Interviewer: What chemical problem does this site on Stage V sporulation protein S, from Bacillus subtilis, pose?

Designer: It mixes greasy side chains with exposed backbone and charged residues. A binder has to cover the nonpolar surface while compensating any polar groups it cuts off from water.

Interviewer: Here is the target: MEILKVSAKSSPNSVAGALAGVLRERGAAEIQAIGAGALNQAVKAVAIARGFVAPSGVDLICIPAFTDIQIDGEERTAIKLIVEPR

And here is the starting minibinder, 79 residues long: SNAILILFAFNFQAVGLLESGASDEELARAFRRLVKRSRKAAVKFFLFLKNTDDEDDQRLFRIAKKVLKEEGVSESVLQ

A model of the two together, with the target as the first chain:
Amino acid sequence: MEILKVSAKSSPNSVAGALAGVLRERGAAEIQAIGAGALNQAVKAVAIARGFVAPSGVDLICIPAFTDIQIDGEERTAIKLIVEPR
Amino acid sequence: SNAILILFAFNFQAVGLLESGASDEELARAFRRLVKRSRKAAVKFFLFLKNTDDEDDQRLFRIAKKVLKEEGVSESVLQ
């Protein structure tokens, strides 16, 4: 499964375009967000991506969960959003 | 109780407060309400902010840490 990492500075439109591309190629995607600003952008990106894929007849669902990731040997609390077709 | 749902709700509130120019005191009051509603979600939110490179996240982290110390959360959790 392809992982898209989002920051507080990410463009929701750009992330949504990347998300739509991953969904076309892989059938599902995971978005990872660390911090409040990143999570806000990630949710916006999922909402925008629904519009990008709707003409193809695709309806997306989003499943959030806590996840712990390793960055430079340090464990960090993140939220993952699993995005897949309904 | 589902801590992730409570965290999502607070995250939208916190970002909204930051965008409206809220003071540290206003943010602390909002976070104290989160602690009262769900200590678990408040601790998860604190850890979620740890070691981020975003100024707003770092500000929220400092406020959350102070409030959790006041609420008696153990030092091992706050490390």

How do they meet?

Designer: Binder helix 1 lies across target A36, L39, P64 and F66. Helix 3 sets F48 among target I34, L39 and I79, and helix 4 brings D57 to the backbone of target A36 and G37. These structures, like every binding change we discuss, are computed predictions for each variant, not measurements.

Interviewer: Is the binder swap A3->V favourable for binding?

Designer: Yes, it is predicted to be favourable. In helix 1, A3 only grazes target F66, whereas valine rests against the ring. Its extra methyl groups probably cover more of that nonpolar surface. This becomes the working design.

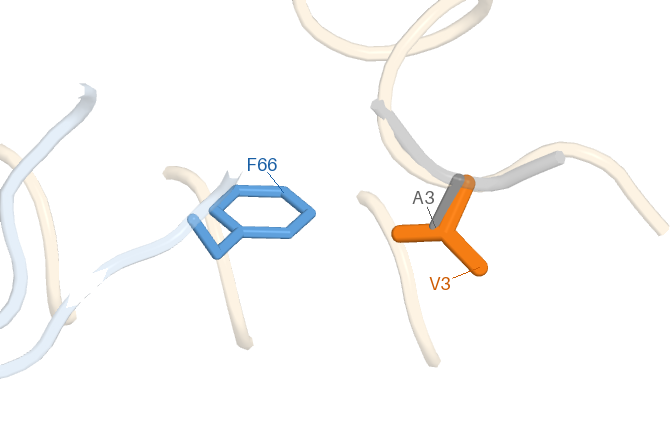
A3->V beside target F66, with the old side chain gray, the new one orange and the target's residues blue. Dashes in these pictures mark polar contacts in a single prediction; some don't hold up in repeat predictions, and the text doesn't count them.

Interviewer: Is a design with N11->L, F45->D and D57->H likely to gain or lose affinity?

Designer: It is expected to lose a great deal, so the working design stands. Binder N11 and D57 normally hydrogen-bond to the target backbone, and F45, in helix 3, touches target A36. The variant has no reliable placement, so I cannot describe new contacts or single out a swap.

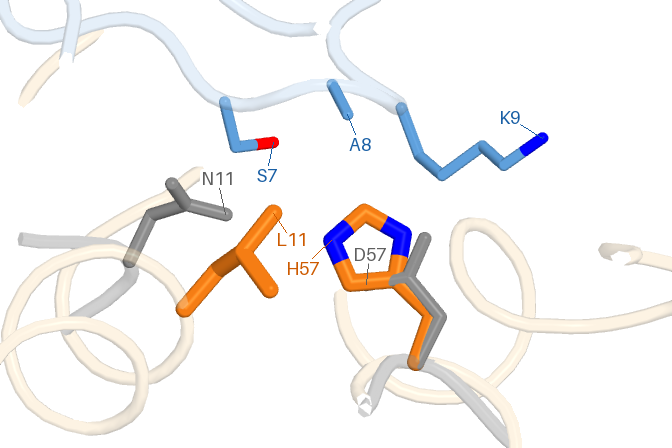
D57->H and N11->L, with the old binder laid onto the new pose, near target S7, A8 and K9.

Interviewer: What is the direction of any binding change with L7->F, L49->K and D57->T?

Designer: Sharply downward in the prediction, and the design is dropped. In helix 1, F7 extends leucine's contact with target F66 to I79. But helix 3 position 49, formerly brushing target G35 and A36, now makes a backbone hydrogen bond with target R76 while putting like charges together. T57 loses aspartate's hydrogen bonds. Either cost could outweigh the added packing.

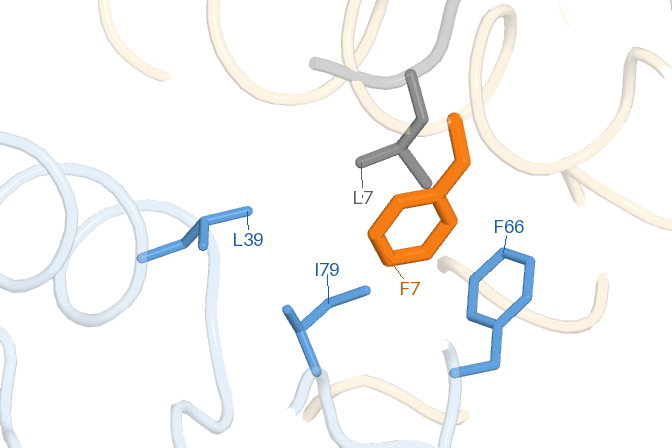
L7->F with target L39, F66 and I79.

Interviewer: Which way do I4->L, L47->I and D57->F push binding?

Designer: Far downward, as modelled, so none is kept. In the working design, I4 lies against target P64, A65 and F66, while L47 skims target T77. The new arrangement is too uncertain to read, though replacing binder D57 is a common thread in the losses so far.

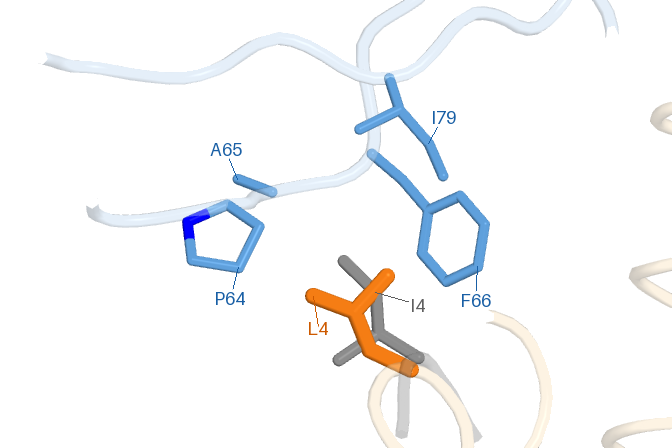
I4->L with target P64, A65, F66 and I79.

Interviewer: How would you categorise L7->F, G16->A and L47->H: affinity-enhancing, reducing or neutral?

Designer: Affinity-enhancing by prediction, and all three enter the working design. F7 again reaches target I79 as well as F66, which suggests it was not the trouble earlier. In helix 3, H47 turns a glancing contact with target T77 into a hydrogen bond between backbones. Position 16, in helix 1, has no lasting contact either way. The credit cannot be divided.

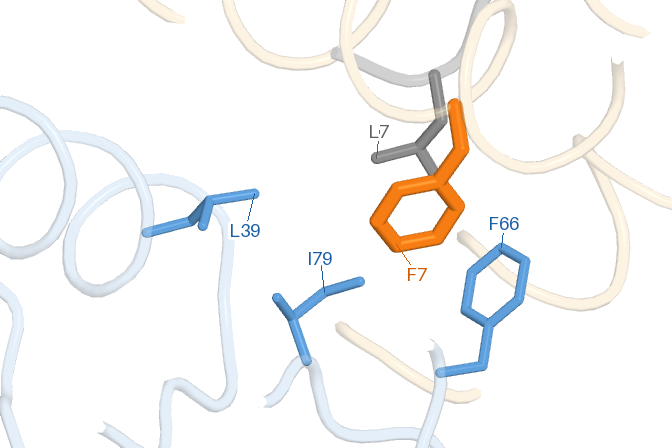
L7->F near target L39, F66 and I79.

Interviewer: Consider K66->R. Does it raise, lower or preserve binding?

Designer: It roughly preserves predicted binding. This helix 4 position stays positive, and neither side chain engages the target. Binder F12 slips off target V43 without evident cost. The working design keeps lysine.

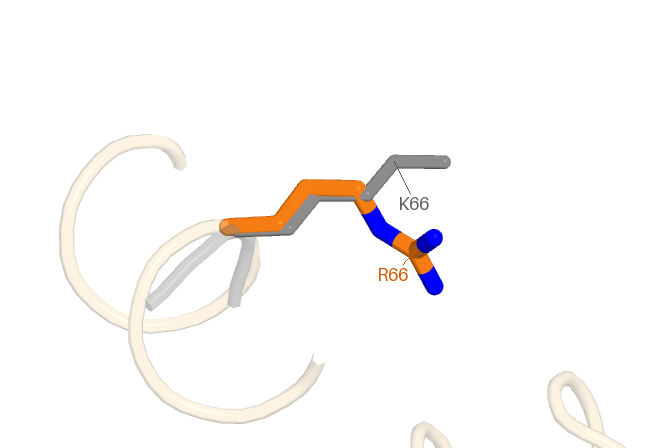
K66->R, with no target residue close enough to draw.

Interviewer: Are F7->I, N11->F and F48->K favourable together?

Designer: No, they are predicted to be strongly unfavourable and are discarded. No dependable pose emerges. The swaps remove the binder rings that meet target F66, L39 and I79, along with N11's hydrogen-bonding amide. Putting a charge in F48's greasy surroundings is plausibly costly, but that swap is not isolated.

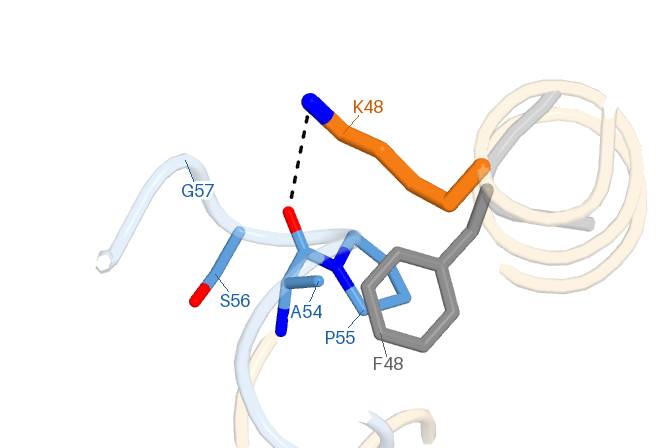
F48->K, with the old binder laid onto the new pose, near target A54, P55, S56 and G57.

Interviewer: Would F8->M, F45->M and H47->L gain or lose affinity?

Designer: Likely neither; computed affinity holds, and the working design is unchanged. In helix 1, M8 keeps target L39 but gives up P64 and I79. M45 loses a faint touch on target A36, and L47 trades the bond to target T77 for packing against E75 and R76. Binder K50 gains a salt bridge to target E74, so gains may offset losses.

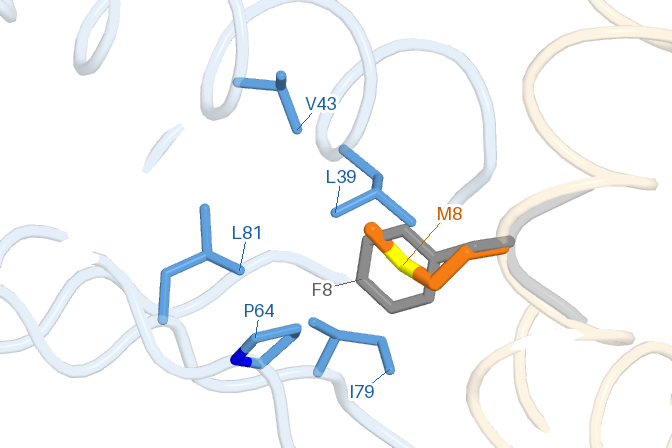
F8->M with target L39, V43, P64, I79 and L81.

Interviewer: For V3->F, N11->Y and K44->G, which direction does binding take, if any?

Designer: Steeply downward in the prediction, so we leave them behind. Binder V3 and K44 both lean on target F66, and N11 bonds to target A36. Bulky rings might crowd those spots, and glycine might loosen helix 3, but without a trustworthy pose that is conjecture.

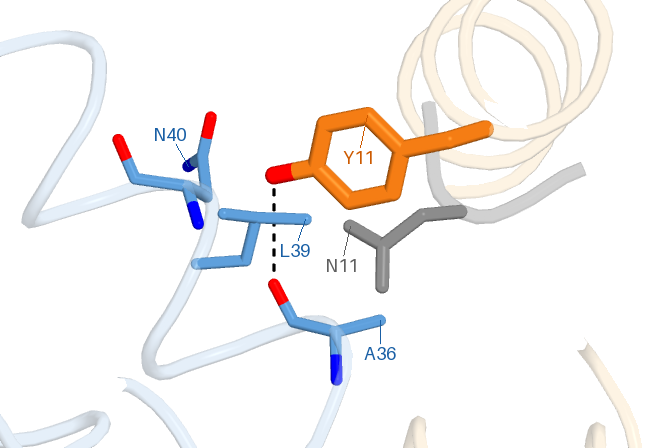
N11->Y with target A36, L39 and N40.

Interviewer: Where does D57->F alone push binding?

Designer: A long way down, as modelled, and aspartate stays. The ring lies against target A36 and G37 but cannot reproduce the hydrogen bond to A36's backbone. Binder N11 loses its hold on A36 too. Those target residues begin a helix, where free backbone NH groups typically welcome a carboxylate. That probably explains why nonpolar contact is a poor substitute.

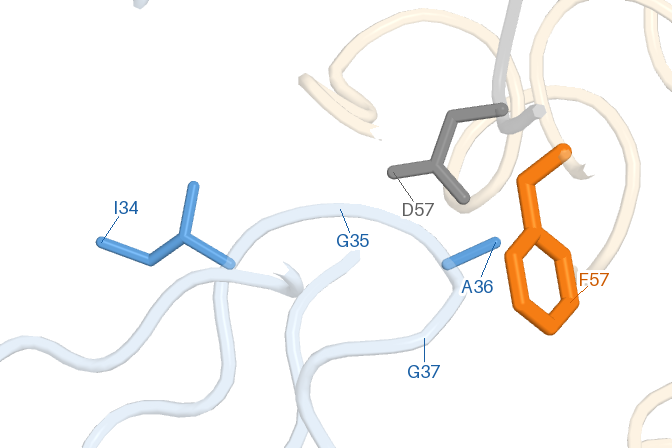
D57->F with target I34, G35, A36 and G37.

Interviewer: Do F8->L, N51->G and T52->V count as enhancing, reducing or neutral?

Designer: Enhancing, for predicted affinity, and they join the working design. In the binder loop, V52 settles against target I34 and G35, which threonine hardly reaches, and D57 adds packing with target A36. Meanwhile L8 keeps only target P64, and G51 gives up a hydrogen bond to target E74. A snugger loop may outweigh those losses, though no swap is tested alone.

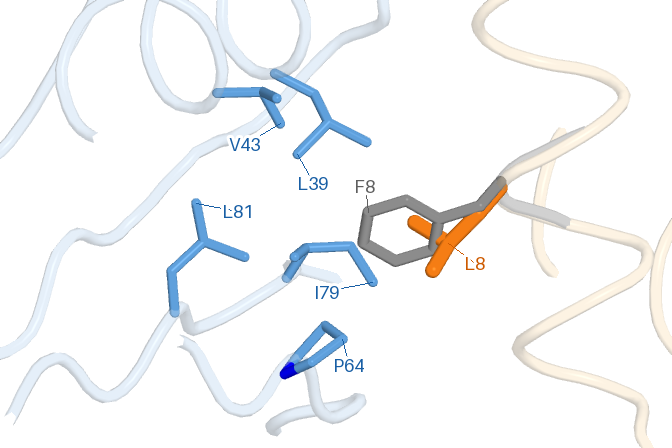
F8->L with target L39, V43, P64, I79 and L81.

Interviewer: Take E19->A, L49->V and D57->S. Do they raise, lower or preserve binding?

Designer: They greatly lower predicted binding and are not kept. Binder E19, in helix 1, has only a marginal contact with target N40 to lose, and position 49 grazes target A36 either way. The likelier cause is S57, which loses the bonds to target A36 and G37. Serine is polar, but perhaps too short, and it lacks the charge.

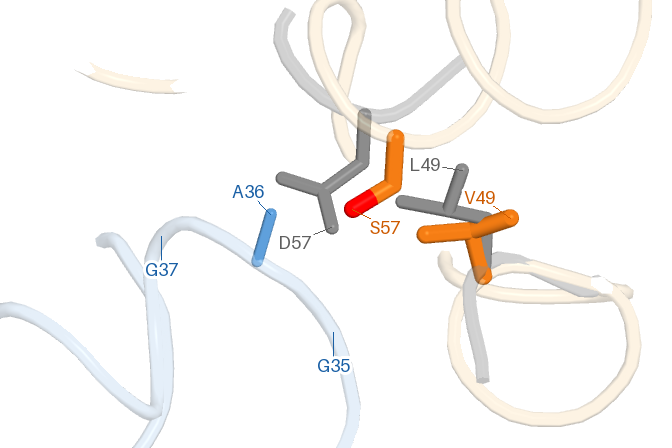
D57->S and L49->V with target G35, A36 and G37.

Interviewer: Is combining I4->L, F46->Y and H47->K favourable?

Designer: It is predicted to be neutral, so the working design stands. L4 keeps target A65 and F66 while releasing P64. In helix 3, position 46 stays off the target, and position 47 only brushes target R76 and T77 before and after, so its earlier backbone bond seems variable.

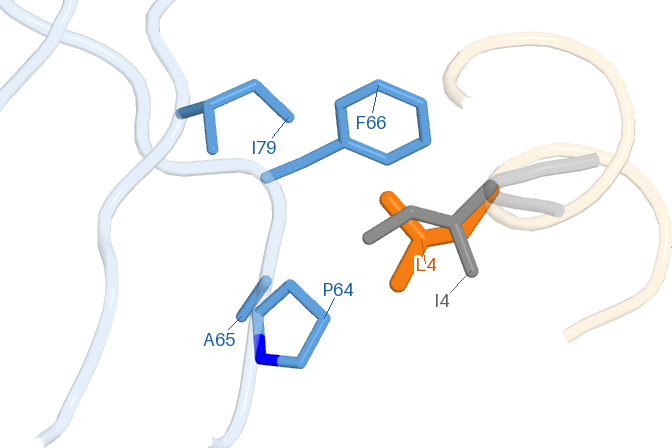
I4->L beside target P64, A65, F66 and I79.

Interviewer: Should F7->M, N11->M and F48->E gain or lose affinity?

Designer: They are expected to lose heavily, and the design is set aside. M7 retains target F66 and I79. M11 touches more of the target but forfeits the hydrogen bond to A36. E48 keeps its backbone bond with target G35 and adds one to R76, yet loses the ring's packing against I34, L39 and I79. I infer that the chemistry at binder positions 11 and 48 is now mismatched.

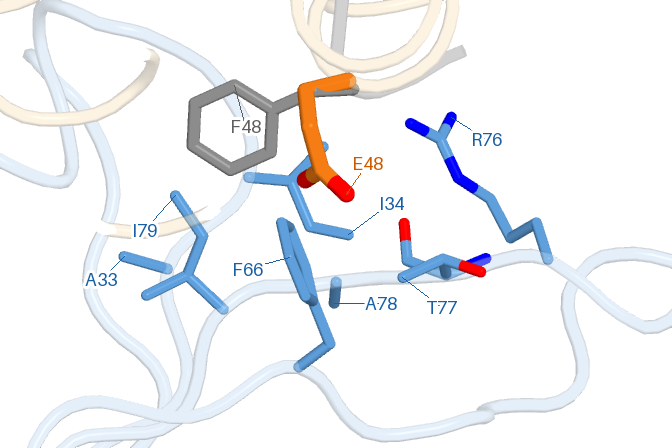
F48->E with target residues including I34, R76, A78 and I79.

Interviewer: What direction does binding take with K44->W, K50->D and V52->P?

Designer: Modelled binding deteriorates markedly, so none carries forward. W44 meets target F66, as lysine does. In the loop, D50 replaces packing against target R76 with a backbone hydrogen bond, and P52 keeps target I34 but loses G35. Binder D57 also stops packing against target A36. Proline may distort the loop, but these modest shifts do not fully explain so large a drop.

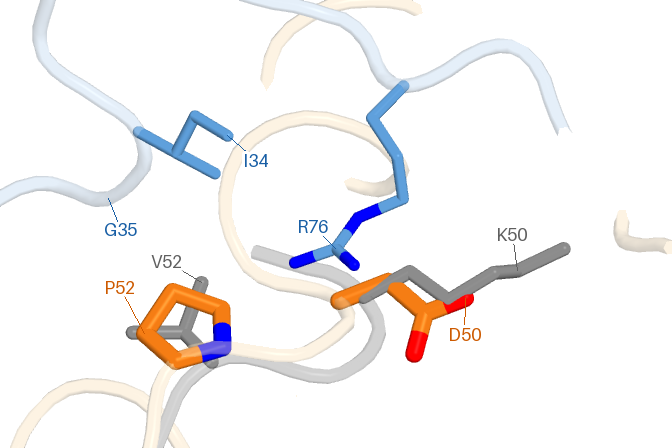
V52->P and K50->D with target I34, G35 and R76.

Interviewer: Which way do I4->L, V35->A and K65->R push binding?

Designer: Slightly upward in the prediction, making this the working design. L4 retains target F66 but loses P64 and A65. Binder positions 35, in helix 2, and 65, in helix 4, make no persistent contact before or after. The contacts do not account for this small gain.

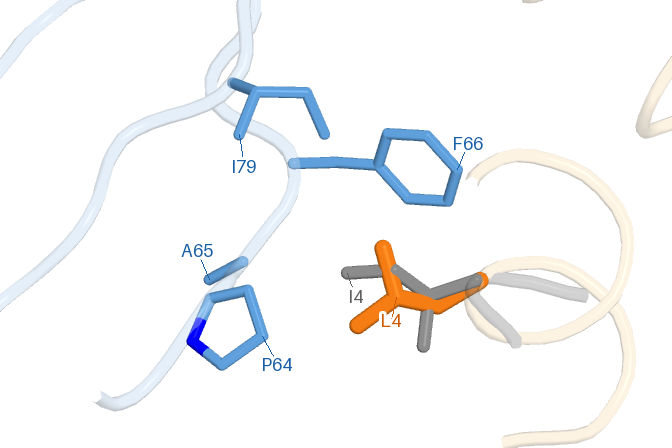
I4->L near target P64, A65, F66 and I79.

Interviewer: How would you categorise N11->L, K50->Y and D54->L?

Designer: Strongly affinity-reducing, as computed, so they are left out. L11 still touches target A36 and L39 but cannot make asparagine's hydrogen bond. Y50 keeps a backbone bond to target R76 without the packing, and loop residue 54 draws back from target A8. Binder F48 also loses its backbone bond with target G35. The missing amide is a plausible cause, though the loop swaps may contribute.

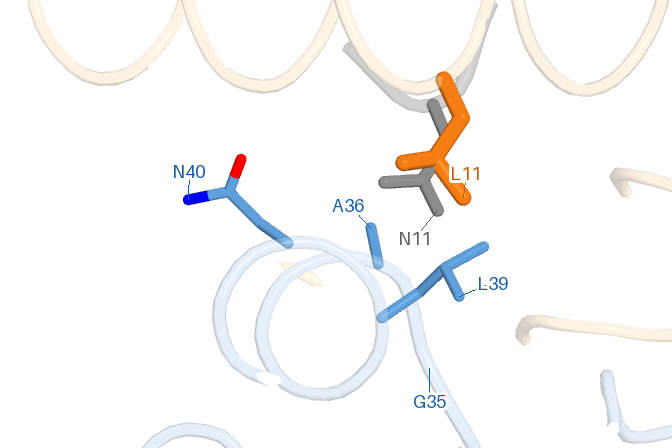
N11->L with target G35, A36, L39 and N40.

Interviewer: Which design comes out best overall?

Designer: The one carrying A3->V, I4->L, L7->F, F8->L, G16->A, V35->A, L47->H, N51->G, T52->V and K65->R. It is predicted to bind far better than the start, with a confidently modelled interface.

Its sequence is: SNVLLIFLAFNFQAVALLESGASDEELARAFRRLAKRSRKAAVKFFHFLKGVDDEDDQRLFRIARKVLKEEGVSESVLQ

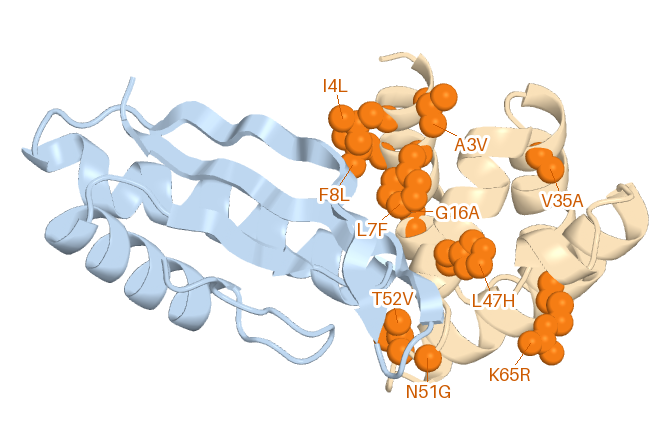
The final complex, with the target pale blue, the binder pale orange and side chains that differ from the start as orange spheres.

Interviewer: So what does this target want from a binder?

Designer: The predictions favour compact hydrogen-bonding side chains facing the backbone at target A36 and G37. Aspartate at binder position 57 has the clearest support, since a lone swap there is so costly. Asparagine at 11 also looks important: every design replacing it fares far worse, though always with other swaps present.

Beside those anchors, they favour nonpolar cover: binder F48 against target I34, L39 and I79, binder V3 and F7 on target F66, and binder V52 by target I34. Binder positions 4 and 8 accept more than one hydrophobic side chain, and 47 tolerates varied chemistry.

They argue against charge at binder position 48 and, more tentatively, against lysine at 49 near target R76 or proline at 52. Above all, they favour keeping the hydrogen bonds from binder N11 and D57 over trading them for more greasy contact.